Side-chain swaps in an antibody Fv against a DNA-binding transcriptional regulator

The target is a DNA-binding transcriptional regulator from Enterobacteriaceae: MTGGDLTAASVTAELWGKFLIALFECWVRADISRISIELFDATLQKWCGSENPQPRRGCQACDWHRLCPHAREETPDNVLCAGYQAFYSYSAPHMRVMRDLIKQHRSPMELMTMLR

The starting Fv, numbered sequentially along each chain: VH: EVQLVESGGGLVQPGGSLRLSCAASGFTFSDYYMNWVRQAPGKGLEWVGQILDKLLNYTTHYAESVKGRFTISRDDSKNSLYLQMNSLKTEDTAVYYCARNGEITGELKYWGQGTTVTVSS VL: DIVMTQTPLSLSVTPGQPASISCKSSQSLVLNNGVSYVNWVLQKPGQSPQRLIYENSNRDSGVPDRFSGSGSGTDFTLKISRVEAEDVGVYYCMQDLSNPTFGQGTKLEIK

Modelled complex:
């Protein structure tokens, strides 16, 4: 889909966000540190890091640009942005708990126990 | 826009009680830890305590100076944070701020305007 | 609790000159992932505190680039490359590795 088909792109982004959230729910409850999912590992790594690079034009107003790999690409307008934003927003409380566990020299896998 | 508005400050005698409120807007309140920080007149900032989110069962932490006398609570359905202060002492006289963490990074990014508590005979 | 010690407690600076504020912690604020859990907060006269720098070196949105944070381990520094009149106020370092604690504050005044 192209940027010229915004209605179809909006439906596609919504479905992408729902897919990522559903996948994350499975992973965060059973699979932290047991199954490597690049998006989730990278998201947690960025929660734990201190990098704050300048986002590309079009991403400066996004609250989640620090987590998003697309904020550093040549074409900052991603038709899936709303889907990623939904995922980053949904996962933020979980990622914060995992980051805080790591700060205390504890395993992020402890979150799985807390969610049972 | 994130907004935090404290209320409930006033004059109270030593040994008395007072309940402060913080009304939150512009964000999903239930997703965030919330903090109270105070500042005695002419003095620096002192963290009072924190209440965590639902995932951590609203666990609370307190500075030693207030432990046993102050209770932090929240009502996520009302987007509200509370500080119940009992057995107040003159050294509790301060401006009390509520504060929220950043979306991703760092504690105490957003601060309210503060509410003044005066504990005096 | 982690103790944060600031020096100096008061600083008077001619406009356009640099300023430097030191903060020492009672234990390391750096984890093995390289992150330093120190923040800098400014309280301008009559205003609520505002965070300037988080995780040692990251400026919050809207903070001028004349402000910079650096340091490692237990020793951290806030620098203002050229002080302006709007920079007056009290600067606090604060750690957030554990329950937050603040330094005593450094009052910045214009000479």
């Amino acid at each position: 889909m192209t940027g010229g088909d915004l209605t179809a792109a909006s439906v596609t982004a919504e479905l992408w966000g729902k897919f990522l959230i559903a996948l994350f729910e499975c992973w965060v409850r059973a699979d932290i540190s047991r199954i490597s999912i690049e998006l989730f590992d990278a998201t947690l790594q960025k929660w734990c890091g201190s990098e704050n690079p300048q986002p590309r034009r079009g991403c400066q107003a996004c609250d989640w640009h620090r987590l998003c790999p697309h904020a550093r690409e040549e074409t900052p307008d991603n038709v899936l942005c709303a889907g990623y934003q939904a995922f980053y927003s949904y996962s933020a409380p979980h990622m914060r708990v995992m980051r805080d566990l790591i700060k205390q020299h504890r395993s992020p896998m402890e979150l799985m126990t807390m969610l049972r | 826009e994130v907004q935090l508005v404290e209320s409930g400050g006033g004059l109270v005698q030593p040994g008395g009680s007072l309940r402060l409120s913080c009304a939150a807007s512009g964000f999903t309140f239930s997703d965030y830890y919330m903090n109270w920080v105070r500042q005695a007149p002419g003095k620096g900032l002192e963290w009072v305590g924190q209440i965590l989110d639902k995932l951590l069962n609203y666990t609370t932490h307190y500075a030693e100076s207030v432990k046993g006398r102050f209770t932090i609570s929240r009502d996520d359905s009302k987007n509200s944070l509370y500080l119940q202060m009992n057995s107040l002492k003159t050294e509790d006289t301060a401006v009390y701020y509520c504060a929220r963490n950043g979306e991703i990074t760092g504690e105490l990014k957003y601060w309210g305007q503060g509410t003044t508590v005066t504990v005096s005979s | 609790d982690i103790v944060m010690t600031q020096t100096p407690l008061s600083l008077s600076v001619t406009p356009g000159q640099p300023a430097s504020i030191s903060c020492k912690s009672s234990q390391s604020l750096v984890l093995n992932n390289g992150v330093s859990y120190v923040n800098w907060v400014l309280q301008k006269p009559g205003q609520s505190p505002q965070r300037l720098i988080y995780e040692n070196s990251n400026r919050d949105s809207g903070v001028p680039d004349r402000f910079s944070g650096s340091g490692s381990g237990t020793d951290f520094t806030l620098k203002i490359s050229r002080v302006e009149a709007e920079d007056v106020g009290v600067y606090y370092c604060m750690q957030d590795l554990s329950n937050p604690t603040f330094g005593q504050g450094t009052k910045l005044e214009i000479k």

All structures and outcomes here are computed rather than measured, so real binding may differ.

Mutant 1. We evaluate heavy-chain D31Y, Y33F and E103Y together. D31 rests on target P93, D31 and E103 make backbone hydrogen bonds to target R96, and Y33 touches R96 and hydrogen-bonds to target D100. This mutant is predicted to bind far more weakly than the starting design, which remains the parent sequence, the best so far. No reliable pose emerges. Losing the Y33 hydroxyl could hurt, as could two bulky new tyrosines, but the effects cannot be separated.

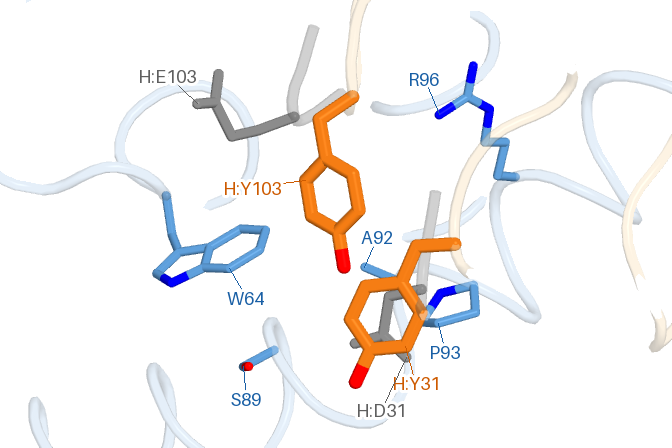
Heavy-chain E103Y and D31Y near target W64, P93 and R96, with old side chains gray, new ones orange and target residues blue. Dashes in these pictures mark polar contacts in a single prediction; the description keeps to bonds found in a majority of the models.

Mutant 2. Consider heavy-chain D53K, at an aspartate that only grazes target P93. Predicted affinity falls far below that of the parent sequence, and the swap is dropped. The mutant cannot be placed with confidence, but a positive charge near target R96 is plausibly repelled.

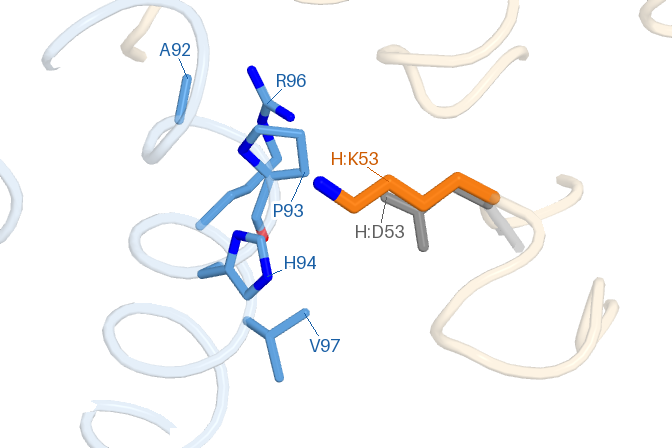
Heavy-chain D53K, laid onto the earlier design's pose, near target P93, R96 and V97.

Mutant 3. Next come heavy-chain L55Y and I104F with light-chain Y37Q. L55 lies against target P93, H94 and V97, I104 nestles among target W47, W64, R66 and L67, and Y37 touches target K103. The mutant is modelled to bind more loosely and is set aside. Its pose is uncertain. The larger rings may crowd their sites, though no single swap can be blamed.

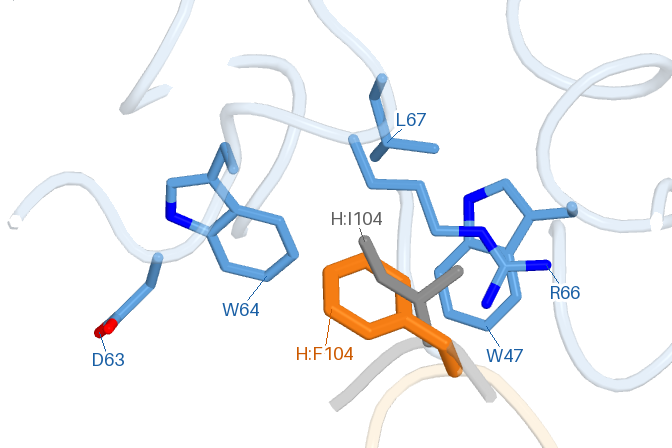
Heavy-chain I104F among target W47, W64, R66 and L67.

Mutant 4. Heavy-chain I104V trims one carbon from the CDR-H3 isoleucine that touches target W47, W64, R66 and L67. The swap stabilizes the predicted complex and joins the parent sequence. Valine keeps all four contacts and the backbone hydrogen bond to target R99, while heavy-chain Y32 and light-chain E55 each lose some packing. A smaller branched side chain may simply fit this largely hydrophobic pocket with less strain.

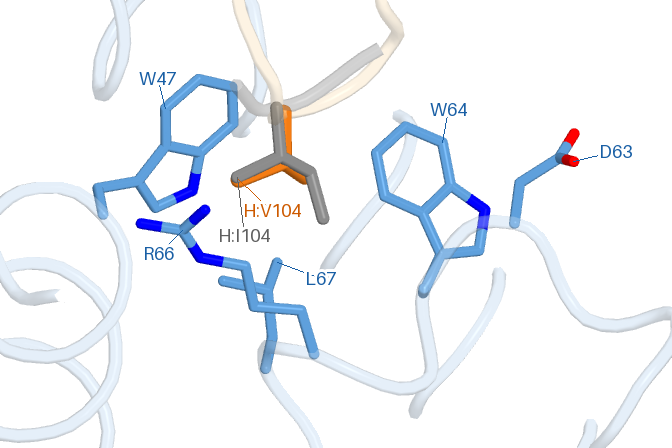
Heavy-chain I104V among target W47, W64, R66 and L67.

Mutant 5. Heavy-chain D31N, L55G and G102F arrive together. D31 contacts target P93 and R96, L55 covers target P93, H94, V97 and L115, and G102 brushes R96. We'd expect binding to be far weaker than the parent sequence's, so none is kept. N31 retains only the backbone bond to R96, and neither G55 nor F102 holds a lasting contact. Stripping leucine from its patch is a likely cause, though this mutant alone cannot establish that.

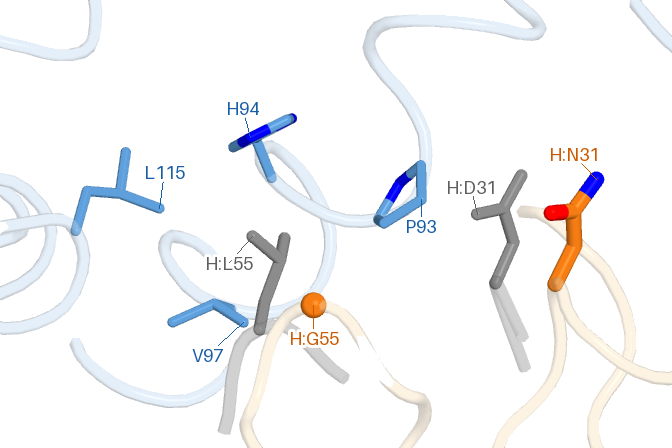
Heavy-chain L55G and D31N beside target P93, H94, V97 and L115.

Mutant 6. We evaluate heavy-chain L56P, at a CDR-H2 leucine touching target V97 and M114. This mutant is predicted to bind more strongly and becomes the parent sequence. Proline keeps V97 and gives up M114. Elsewhere, heavy-chain D53 gains a salt bridge to target R96, light-chain Y37 bonds to the backbone of target C48, and heavy-chain E103 no longer sits close to the like-charged target D63. Proline restricts the backbone, so it may hold the loop in a shape that seats the whole Fv better.

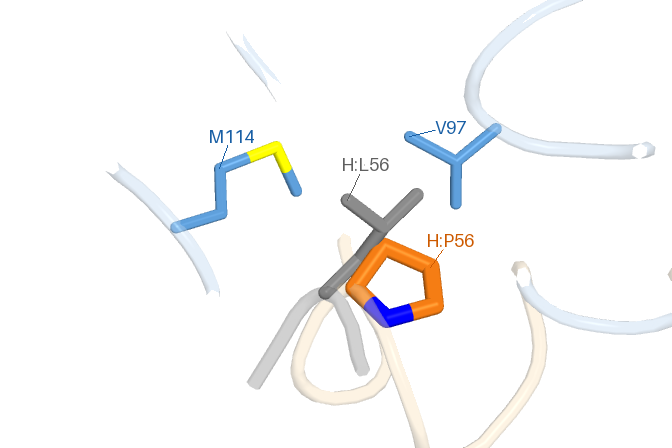
Heavy-chain L56P beside target V97 and M114.

Mutant 7. Consider heavy-chain T105P, where the threonine skims target W47, G49 and R99. Relative to the parent sequence, computed affinity is lowered, and threonine stays. Proline settles against target R66, but heavy-chain E103 again approaches target D63. That repulsion, or an awkward constraint on CDR-H3, may outweigh the added packing.

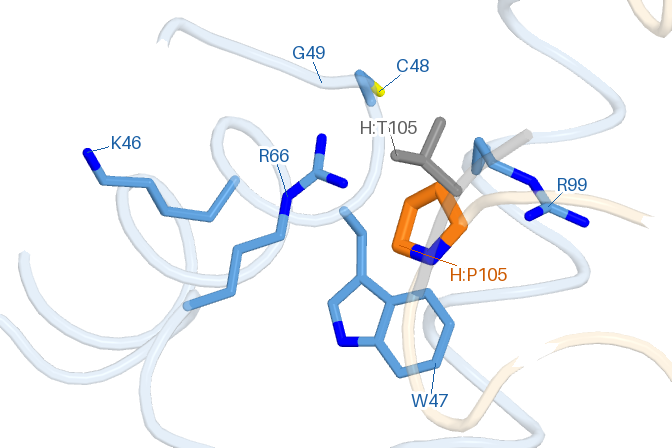
Heavy-chain T105P near target W47, G49, R66 and R99.

Mutant 8. Heavy-chain L55G now comes alone, removing the side chain that covers target P93, H94, V97 and L115. The mutant is modelled to bind far more loosely and is discarded. Glycine makes no persistent contact. This swap suffices for a large loss, probably because it uncovers a mostly nonpolar patch.

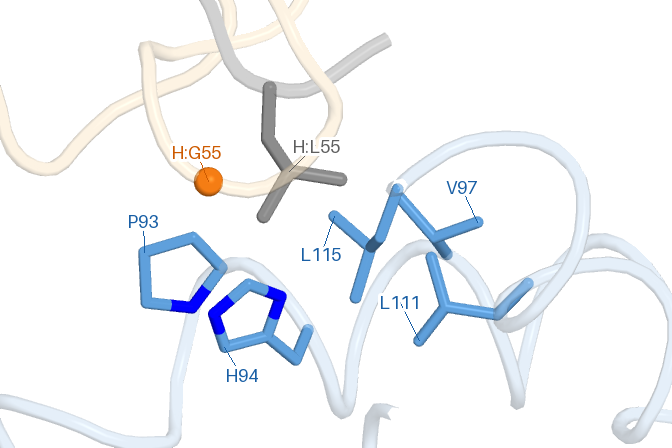
Heavy-chain L55G facing target P93, H94, V97 and L115.

Mutant 9. Heavy-chain L55Q puts a polar side chain of similar size where leucine meets that same patch. The swap greatly destabilizes the predicted complex, so leucine remains. Glutamine holds on to target P93 alone. Together with the glycine result, this suggests that the site needs hydrophobic character as well as bulk.

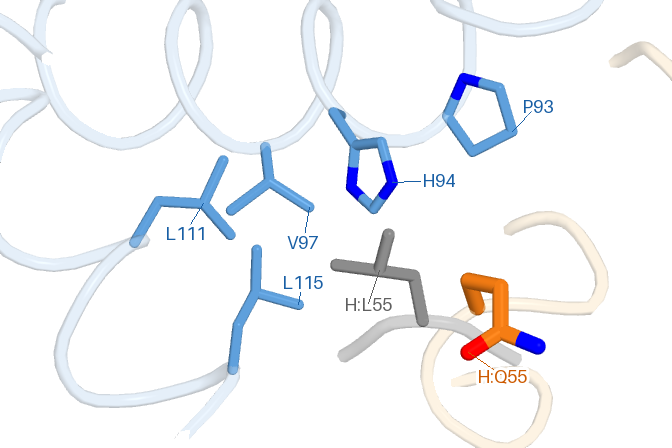
Heavy-chain L55Q facing target P93, H94, V97 and L115.

Mutant 10. Heavy-chain E103Q comes with light-chain V30L and N33K. E103 grazes target W47, V30 has no regular partner on the target, and N33 brushes target C48. We'd expect stronger binding than the parent sequence's, and all three swaps carry forward. Q103 leans on target W64, while L30 and K33 make no lasting contact. Heavy-chain V104 gains packing on W64 but loses its bond to target R99, and light-chain L31 and V35 pick up target I102 and S50, respectively. Removing a negative charge near target D63 may help, but so may a resettled CDR-L1.

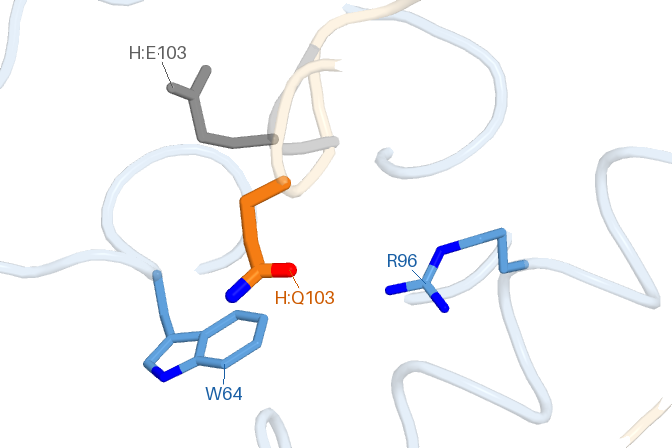
Heavy-chain E103Q near target W64 and R96.

Mutant 11. We evaluate light-chain Y37V, at a tyrosine that lies against target K103 and hydrogen-bonds to the backbone of target C48. This mutant is predicted to bind more weakly than the parent sequence and is dropped. Valine makes neither contact, presumably because it lacks both the reach and the hydroxyl.

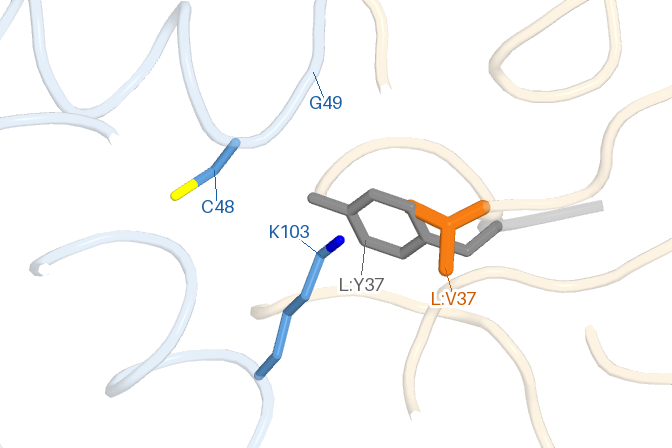
Light-chain Y37V near target C48, G49 and K103.

Mutant 12. Consider light-chain E55D, shortening a glutamate that forms a salt bridge with target R66 and bonds to the backbone of target S50. Predicted affinity is about the same, and the parent sequence keeps glutamate. Aspartate only skims target G49 and S50. Gains elsewhere, including a restored bond from heavy-chain V104 to target R99, may compensate, or the lost polar contacts may contribute little.

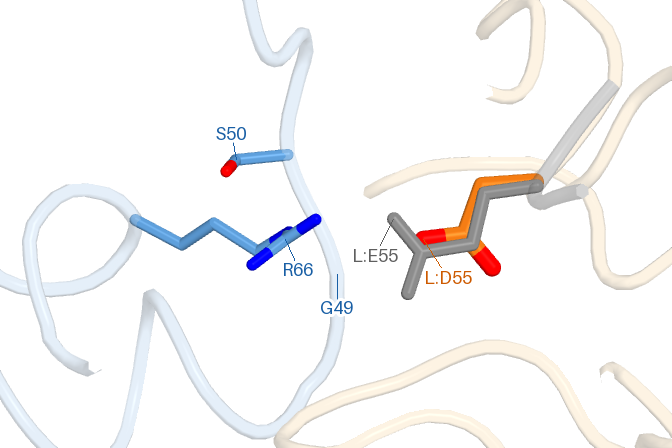
Light-chain E55D near target G49, S50 and R66.

Mutant 13. Heavy-chain V104T exchanges a methyl for a hydroxyl where valine meets target W47, W64, R66 and L67. The mutant is modelled to bind much like the parent sequence, which stays as it is. Threonine keeps all but the R66 contact. The two residues are similarly shaped, so fit may matter more here than strict hydrophobicity.

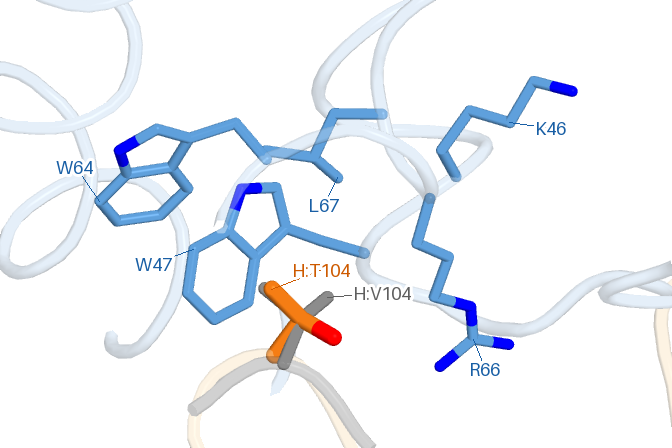
Heavy-chain V104T among target W47, W64, R66 and L67.

Mutant 14. Heavy-chain P56M replaces the proline resting on target V97 with a long, flexible side chain. The swap strongly destabilizes the computed complex and is not kept. Methionine touches V97 and reaches target M114, but heavy-chain Y33 loses its packing on target D100, and light-chain N58 lets go of target N52. Leucine and methionine both reach M114 and both trail proline, which suggests that loop shape matters more than that contact.

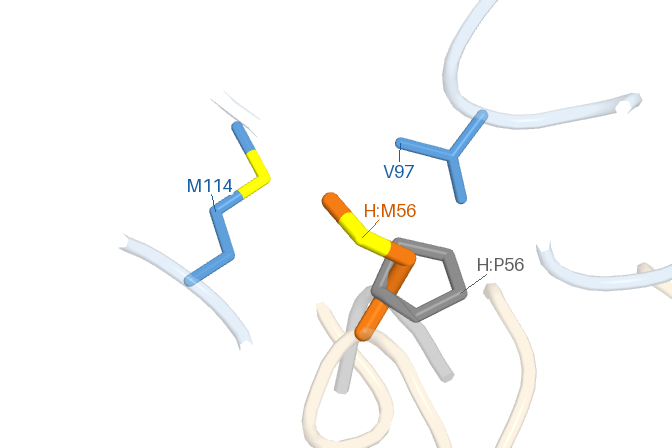
Heavy-chain P56M beside target V97 and M114.

The best design overall is mutant 10, carrying heavy-chain L56P, E103Q and I104V with light-chain V30L and N33K. It is predicted to bind far more strongly than the starting design, with a confidently modelled interface.

Its sequence: VH: EVQLVESGGGLVQPGGSLRLSCAASGFTFSDYYMNWVRQAPGKGLEWVGQILDKLPNYTTHYAESVKGRFTISRDDSKNSLYLQMNSLKTEDTAVYYCARNGQVTGELKYWGQGTTVTVSS VL: DIVMTQTPLSLSVTPGQPASISCKSSQSLLLNKGVSYVNWVLQKPGQSPQRLIYENSNRDSGVPDRFSGSGSGTDFTLKISRVEAEDVGVYYCMQDLSNPTFGQGTKLEIK

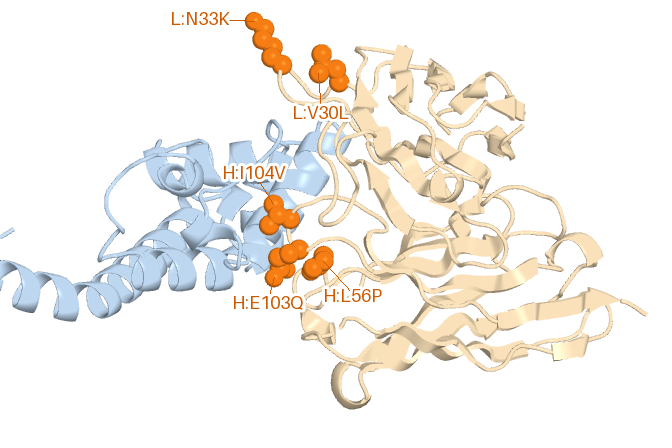
The whole final complex, with the target pale blue, the binder pale orange and side chains that differ from the start as orange spheres.

Against this target, the predictions favor a hydrophobic leucine at heavy-chain 55 over target P93, H94 and V97, with proline beside it at 56. Heavy-chain 104 does best with a small branched residue, valine or threonine, against target W47, W64 and L67. Light-chain 37 favors a tyrosine spanning target C48 and K103.

Polar contacts surround these anchors: heavy-chain D53 pairs with target R96, and heavy-chain Y33 bonds to target D100. That tyrosine and a neutral residue at heavy-chain 103 look useful, though neither position is tested alone, while light-chain 55 accepts either acidic side chain. The predictions argue against lysine at heavy-chain 53, glycine or glutamine at heavy-chain 55, methionine at heavy-chain 56, proline at heavy-chain 105 and valine at light-chain 37.